Tuning a Minibinder Against a Staphylococcal Phosphoesterase

The starting design is a 78-residue minibinder that lays its first helix against a helix and loop of the target, the putative phosphoesterase BN1048_00331 from Staphylococcaceae.

Target: MKFGIALFPSKKLQDTVNQYRKRYDARYSYIAPHITVKEAFEAEEHEKPQIAEFIKQVAAKHQPTEIEIKKVSSFAPKKQVVYFKVEPNETLSSIHDAFNEGGFYGKASHPFVPHFTLAQEDTAQKFEDTLSHLQMIGIEHSETLDKISLCVQLDNGIWHVTETFKLGQQ

Starting binder: QSSAELMRKIRRTLFWVNFFFSQAVELIRELREAEEDEDDGESEEERRQKRAELRKALAALMEQLRRLARLLREAAQQ

This is the structural model for those sequences.
Amino acid sequence: MKFGIALFPSKKLQDTVNQYRKRYDARYSYIAPHITVKEAFEAEEHEKPQIAEFIKQVAAKHQPTEIEIKKVSSFAPKKQVVYFKVEPNETLSSIHDAFNEGGFYGKASHPFVPHFTLAQEDTAQKFEDTLSHLQMIGIEHSETLDKISLCVQLDNGIWHVTETFKLGQQ
Amino acid sequence: QSSAELMRKIRRTLFWVNFFFSQAVELIRELREAEEDEDDGESEEERRQKRAELRKALAALMEQLRRLARLLREAAQQ
């Protein structure tokens, strides 16, 4: 089974991000807007209870956190991805490190840059046009994130939230 | 399965061994502290709950240790 661990934002921010994802992100129909803190990893169904317990402990050790979004950025040229950049956040970094630095189903393959994806493109020309367009977006948004979600990918490729864990609860 | 896959399973199992061992040690510490506060009915309920959690953590630890032994035998046969 493929699992992933993410934080999902308010409906308001999801609607804002989805305005762009409808046209520019092929994953629009497979997963809602989110911040990934653990990329997809393989585990067996019988491992789910202990995975959930570990996430609960990570969630209990962190307080709800305010995130800020002030600009659009991209991972170009390494990746053809345009995103709302989440400003550096110690709580999100600590959560990410709990899932990536301690032997939990492998290490992260890249540095942690919290973000909400707006576009993913296959071709360099299409990407340049998309990036030029999306960089014109004015965005200033803040909100409090208060939960971590365990997700599983279904056979049809849709990601389903199986369990949610409140930050700061024991 | 490849040698890399087997080693990944071993490292994952070691993660869970460490997780459940640490959980058990923390529960033992908490139980010792709770025993010092005998006058409170909430303390007795809290101790009962922690003992149940400790038994669960120890059972999970033993399961992971059995899995580790199996995986190490498989690795020795490659």
């Amino acid at each position: 089974m493929k699992f992933g661990i993410a934080l999902f934002p308010s409906k308001k921010l999801q609607d804002t991000v989805n305005q762009y994802r409808k046209r520019y992100d092929a994953r629009y129909s497979y997963i809602a807007p989110h911040i990934t803190v653990k990329e997809a990893f393989e585990a067996e169904e019988h491992e789910k209870p202990q995975i959930a317990e570990f996430i609960k402990q990570v969630a209990a050790k962190h307080q709800p956190t305010e995130i800020e979004i002030k600009k659009v950025s991209s991972f170009a040229p390494k990746k053809q991805v345009v995103y709302f950049k989440v400003e550096p956040n110690e709580t999100l970094s600590s959560i990410h490190d709990a899932f990536n630095e301690g032997g939990f189903y492998g290490k992260a393959s890249h540095p942690f840059v919290p973000h909400f994806t707006l576009a993913q493109e296959d071709t360099a020309q299409k990407f340049e046009d998309t990036l030029s367009h999306l960089q014109m977006i004015g965005i200033e948004h803040s909100e409090t994130l208060d939960k971590i979600s365990l997700c599983v990918q279904l056979d049809n490729g849709i990601w389903h939230v199986t369990e949610t864990f409140k930050l700061g609860q024991q | 399965q490849s040698s890399a896959e087997l080693m990944r399973k071993i490292r994952r199992t070691l993660f869970w061994v460490n997780f459940f061992f640490s959980q058990a040690v923390e529960l033992i510490r908490e139980l010792r502290e709770a025993e010092e506060d005998e006058d409170d009915g909430e303390s007795e309920e809290e101790r009962r709950q922690k003992r149940a959690e400790l038994r669960k953590a120890l059972a999970a630890l033993m399961e992971q240790l059995r899995r580790l032994a199996r995986l190490l035998r498989e690795a020795a046969q490659q």

Binder residues R12, F15, W16 and F19 make the contact. W16 reaches furthest, touching target Q50, I51, F54, F104 and Y105, and hydrogen-bonding to Y105. Every structure and outcome here is computed, not measured. Each candidate carries mutations of the binder and is compared with the incumbent, the best design so far.

Binder F19 rests on target E53, F54 and Q57, while R67 has no steady contact. Do F19→I and R67→K improve affinity?

Result: No, predicted affinity drops sharply. I19 keeps only F54, and K67 grazes target H46. The branched side chain probably cannot span what the ring covers.

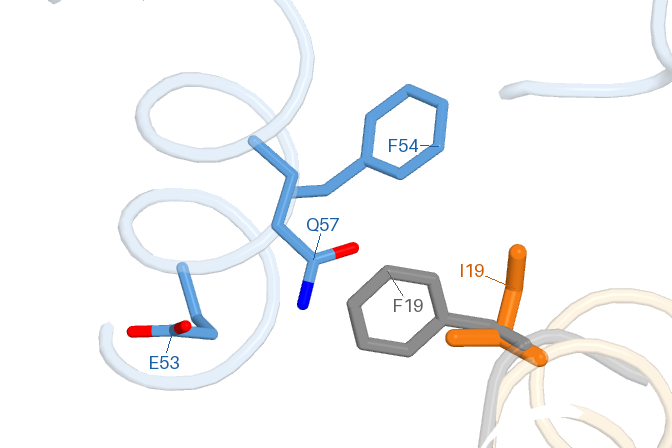
F19→I beside target E53, F54 and Q57, with the old side chain gray, the new one orange and the target blue. Throughout, dashed lines are the polar contacts of just the one model drawn; only those that persist from model to model count as bonds in the text.

Binder R11 makes no steady contact, and Q23 only brushes target E53 and Q57. Do R11→E and Q23→L make a better or worse binder?

Result: A better one, as predicted, and both mutations are carried forward. L23 settles against E53 and Q57, plausibly along their carbon stems, while E11 stays uninvolved. The gain comes despite F15 leaving target G102 and W16 losing its hydrogen bond.

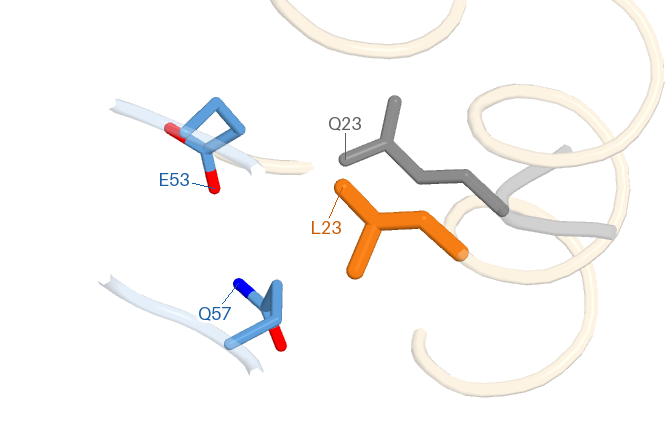
Q23→L with target E53 and Q57.

In this incumbent, R12 forms a salt bridge with target E47 and leans on Y105, while L23 covers target E53 and Q57. Would R12→Y with L23→M strengthen the grip?

Result: No, the predicted grip is far weaker, with no reliable placement of the binder. Losing the charge pair may contribute.

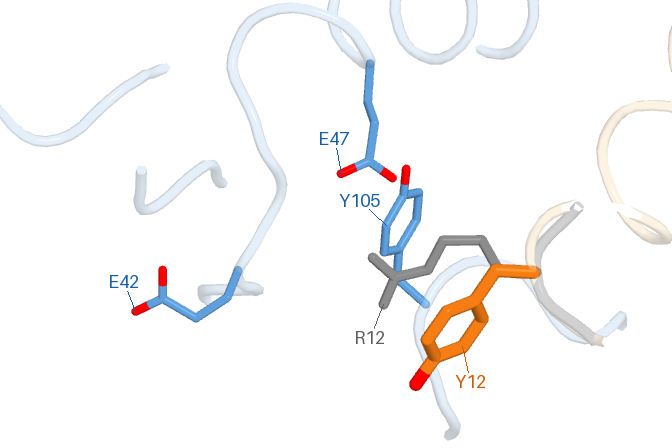
R12→Y laid onto the earlier pose, with target E42, E47 and Y105.

Binder F15 lies on target F54, G103 and F104, and F20 on Q50. How would F15→Y with F20→D fare?

Result: Likely far worse. Y15 retains only G103, and new contacts from D20 to target Q50 and R67 to H46 do not compensate. Tyrosine's hydroxyl may fit poorly in this nonpolar patch.

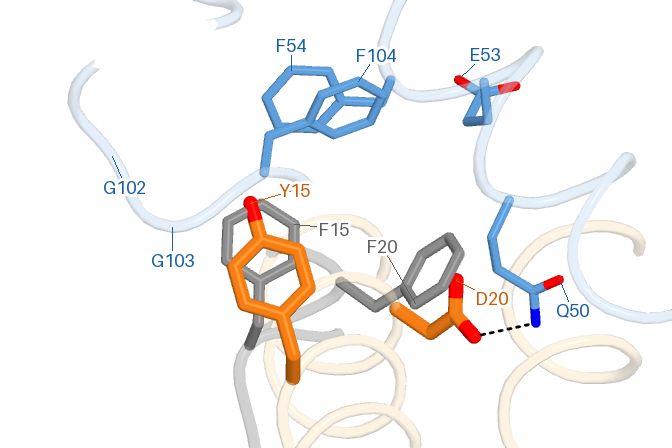
F15→Y and F20→D with target Q50, E53, F54 and G102 to F104.

On the second helix, Q64 skims target Q50 and A75 has no steady partner. Does the Q64→N, A75→R variant bind more tightly?

Result: Yes, it is predicted to, and it becomes the incumbent. N64 hydrogen-bonds to Q50, F20 gains target E53, and R75 makes no lasting contact. The shorter amide may be better positioned, though neither mutation is tested alone.

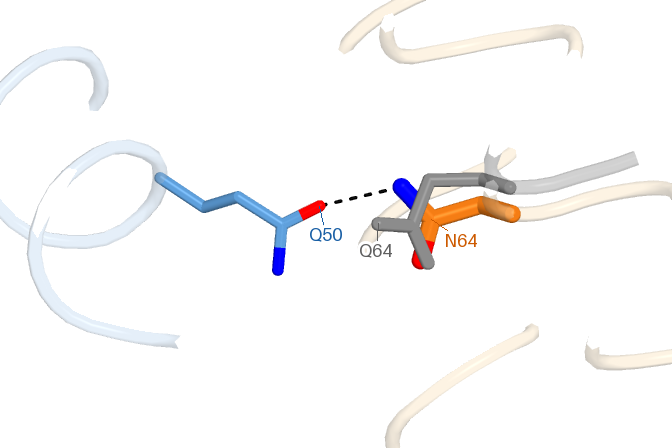
Q64→N with target Q50.

F19 still spans target E53, F54 and Q57, and R67 grazes H46. Is affinity improved by F19→M and R67→V?

Result: No, computed affinity falls steeply. M19 misses Q57 and V67 loses H46, although F15 regains target G102. A flexible chain seems a poor substitute for a flat ring.

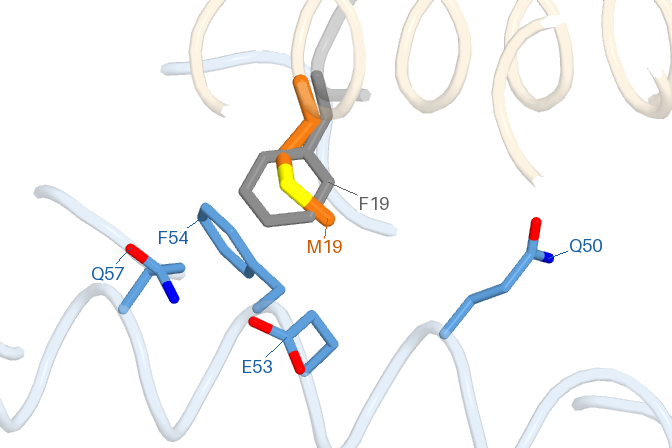
F19→M with target Q50, E53, F54 and Q57.

Binder F20 now touches target Q50 and E53, with R67 just reaching H46. Is the binder better or worse with F20→H and R67→E?

Result: Neither; it is predicted to stay comparable, and the incumbent stands. H20 trades packing for a hydrogen bond to Q50, and E67 has no steady contact. Position 20 apparently tolerates a polar ring, and arginine at 67 looks dispensable.

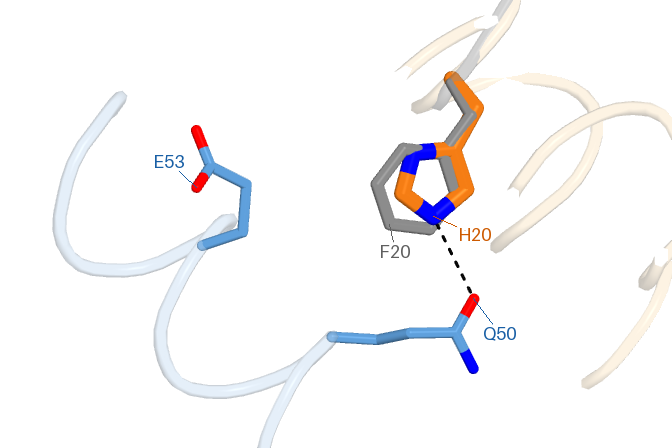
F20→H with target Q50 and E53.

R12 pairs with target E47, and W16 nestles among Q50, I51, F54, F104 and Y105. Would R12→E and W16→T tighten the hold?

Result: No, the modelled hold weakens greatly, and the binder's position becomes uncertain. Glutamate would face a like charge, and threonine would leave much of tryptophan's space empty.

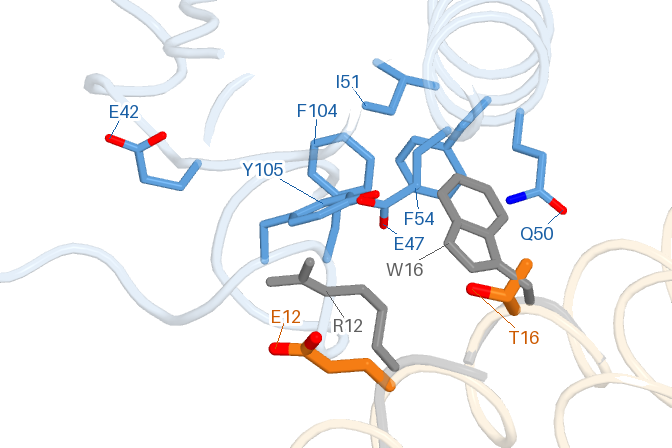
W16→T and R12→E laid onto the earlier pose, with target E47, Q50, I51, F54, F104 and Y105.

Together, F19 and F20 cover target Q50, E53, F54 and Q57. How would a binder carrying F19→V and F20→Y compare?

Result: Likely far worse, with no trustworthy docking. Valine may be too short, though the tyrosine's share is unknown.

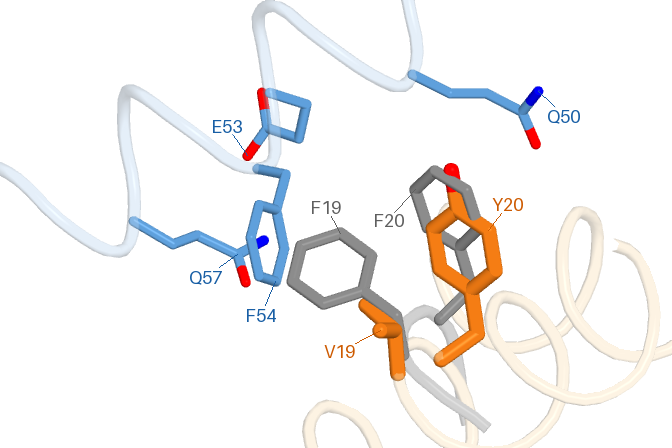
F19→V and F20→Y with target Q50, E53, F54 and Q57.

The binder's own E53 forms a salt bridge with target K56, and N64 bonds to target Q50. Does E53→I with N64→Q bind more tightly?

Result: No, predicted binding is much weaker. Both polar links vanish, and L23 slips off target E53. These second-helix contacts may help seat the first helix.

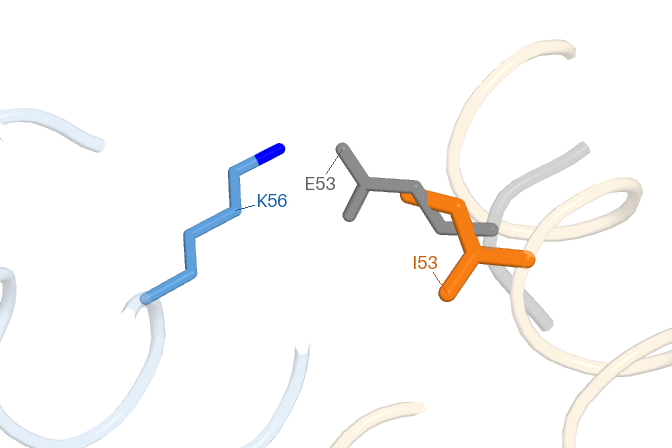
Binder E53→I with target K56.

W16 and F19 both press on target F54, with W16 also reaching F104 and Y105. Do W16→H and F19→K raise affinity?

Result: No, expected affinity plunges, and no convincing arrangement emerges. A smaller polar ring and a charged chain probably suit this hydrophobic center badly.

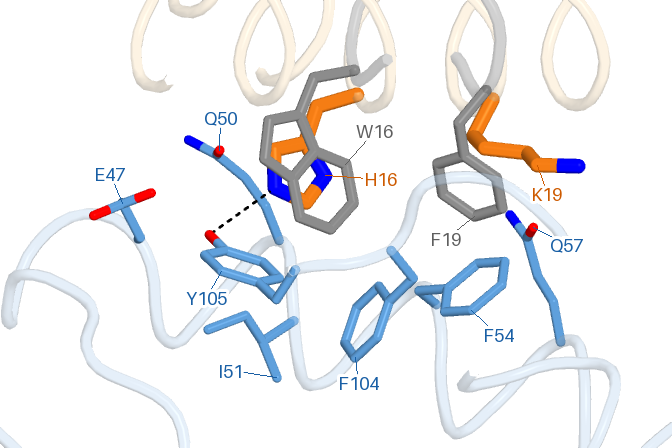
W16→H and F19→K with target Q50, I51, F54, Q57, F104 and Y105.

F15 sits on target F54, G103 and F104, and R67 brushes H46. Do F15→H and R67→Y give a better or worse binder?

Result: A worse one, by prediction. H15 keeps all three partners, while Y67 finds none. The contacts alone explain little, though histidine's polarity may be a cost.

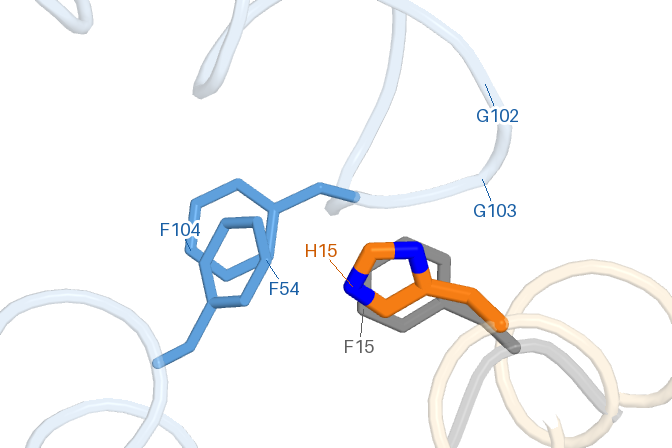
F15→H with target F54, G102, G103 and F104.

R12 engages target E47 and Y105, and F19 lies across target E53, F54 and Q57. Would R12→W and F19→T firm up the grip?

Result: No, the computed grip is far weaker and the pose unresolved. Tryptophan cannot supply the charge, nor threonine the broad surface, so either could be responsible.

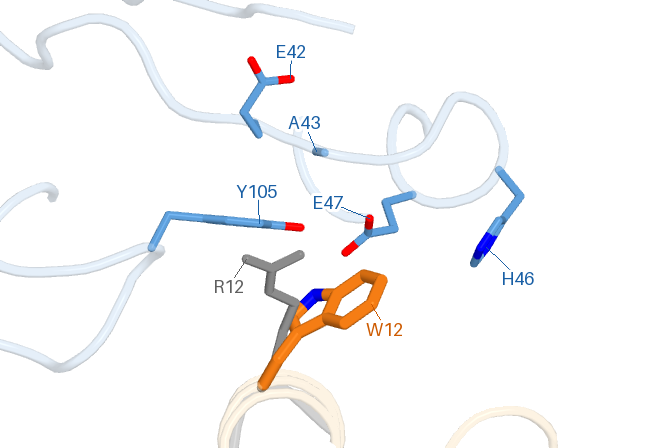
R12→W laid onto the earlier pose, with target E42, A43, H46, E47 and Y105.

Starting from those same contacts, how would R12→L and F19→L fare?

Result: Likely worse. L12 keeps target Y105 but loses E47, and L19 keeps only F54 and Q57. L23 also leaves Q57, and the bridge to target K56 breaks. Leucine seems to preserve only part of the packing.

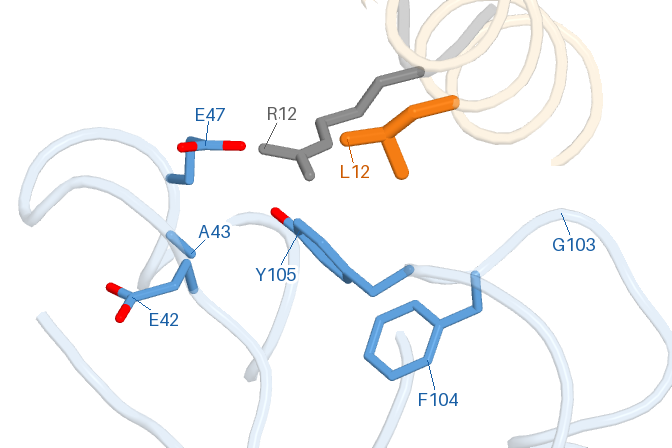
R12→L with target E42, A43, E47 and G103 to Y105.

Binder R12 and E53 form salt bridges with target E47 and K56, respectively. Does the R12→P, E53→R variant bind more tightly?

Result: No, modelled binding is far weaker, without a dependable pose. Proline may disrupt the helix, and arginine would confront the positive K56.

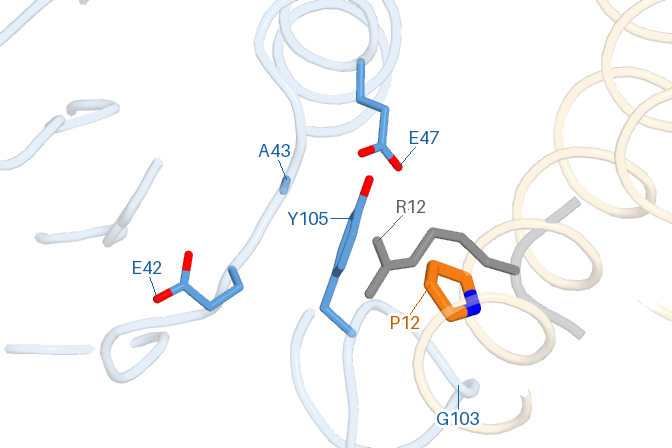
R12→P with target E42, A43, E47, G103 and Y105.

With F19 on target E53, F54 and Q57 and R67 at the fringe by H46, do F19→D and R67→A improve affinity?

Result: No, predicted affinity drops heavily, and the binder cannot be placed with confidence. Aspartate would plausibly be unwelcome beside nonpolar F54 and the target's acidic E53.

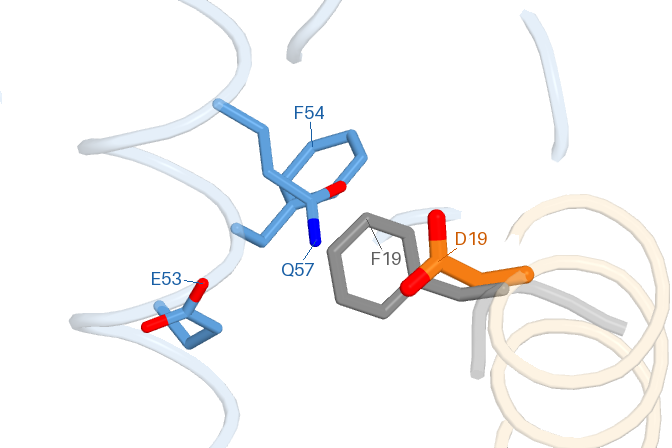
F19→D with target E53, F54 and Q57.

F15 contacts target F54, G103 and F104, and N64 bonds to Q50. Do F15→L and N64→H make the binder better or worse?

Result: Worse, in the prediction. H64 keeps the hydrogen bond, but L15 touches only F104. F20 also loses target E53, and the K56 bridge goes. Reduced coverage at 15 is a plausible cause.

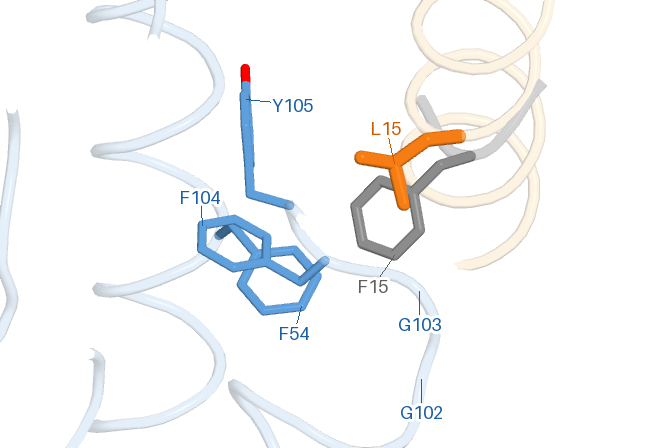
F15→L with target F54 and G102 to Y105.

The best design overall carries R11→E, Q23→L, Q64→N and A75→R. It is predicted to bind far better than the start, with a confidently modelled interface.

Final binder: QSSAELMRKIERTLFWVNFFFSLAVELIRELREAEEDEDDGESEEERRQKRAELRKALAALMENLRRLARLLRERAQQ

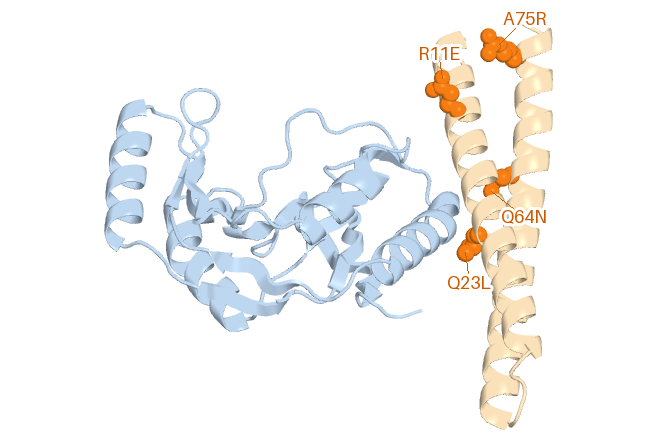
The final complex, target pale blue and binder pale orange, with side chains that differ from the start as orange spheres.

What does this target want? Mutations came in pairs, so individual roles remain inferences. The predictions favor a large aromatic core of binder F15, W16 and F19 around target F54, with the first two reaching the target's F104 loop. Leucine at 23 extends the packing over target E53 and Q57, while position 20 appears to accept phenylalanine or histidine beside Q50.

At the rim, they favor complementary polar partners: binder R12 for target E47, binder E53 for target K56, and binder N64 for target Q50. Positions 11, 67 and 75 make little or no direct contact. The changes to avoid, by these predictions, are shrinking the core rings, making them polar, and removing or reversing the charges in either salt bridge.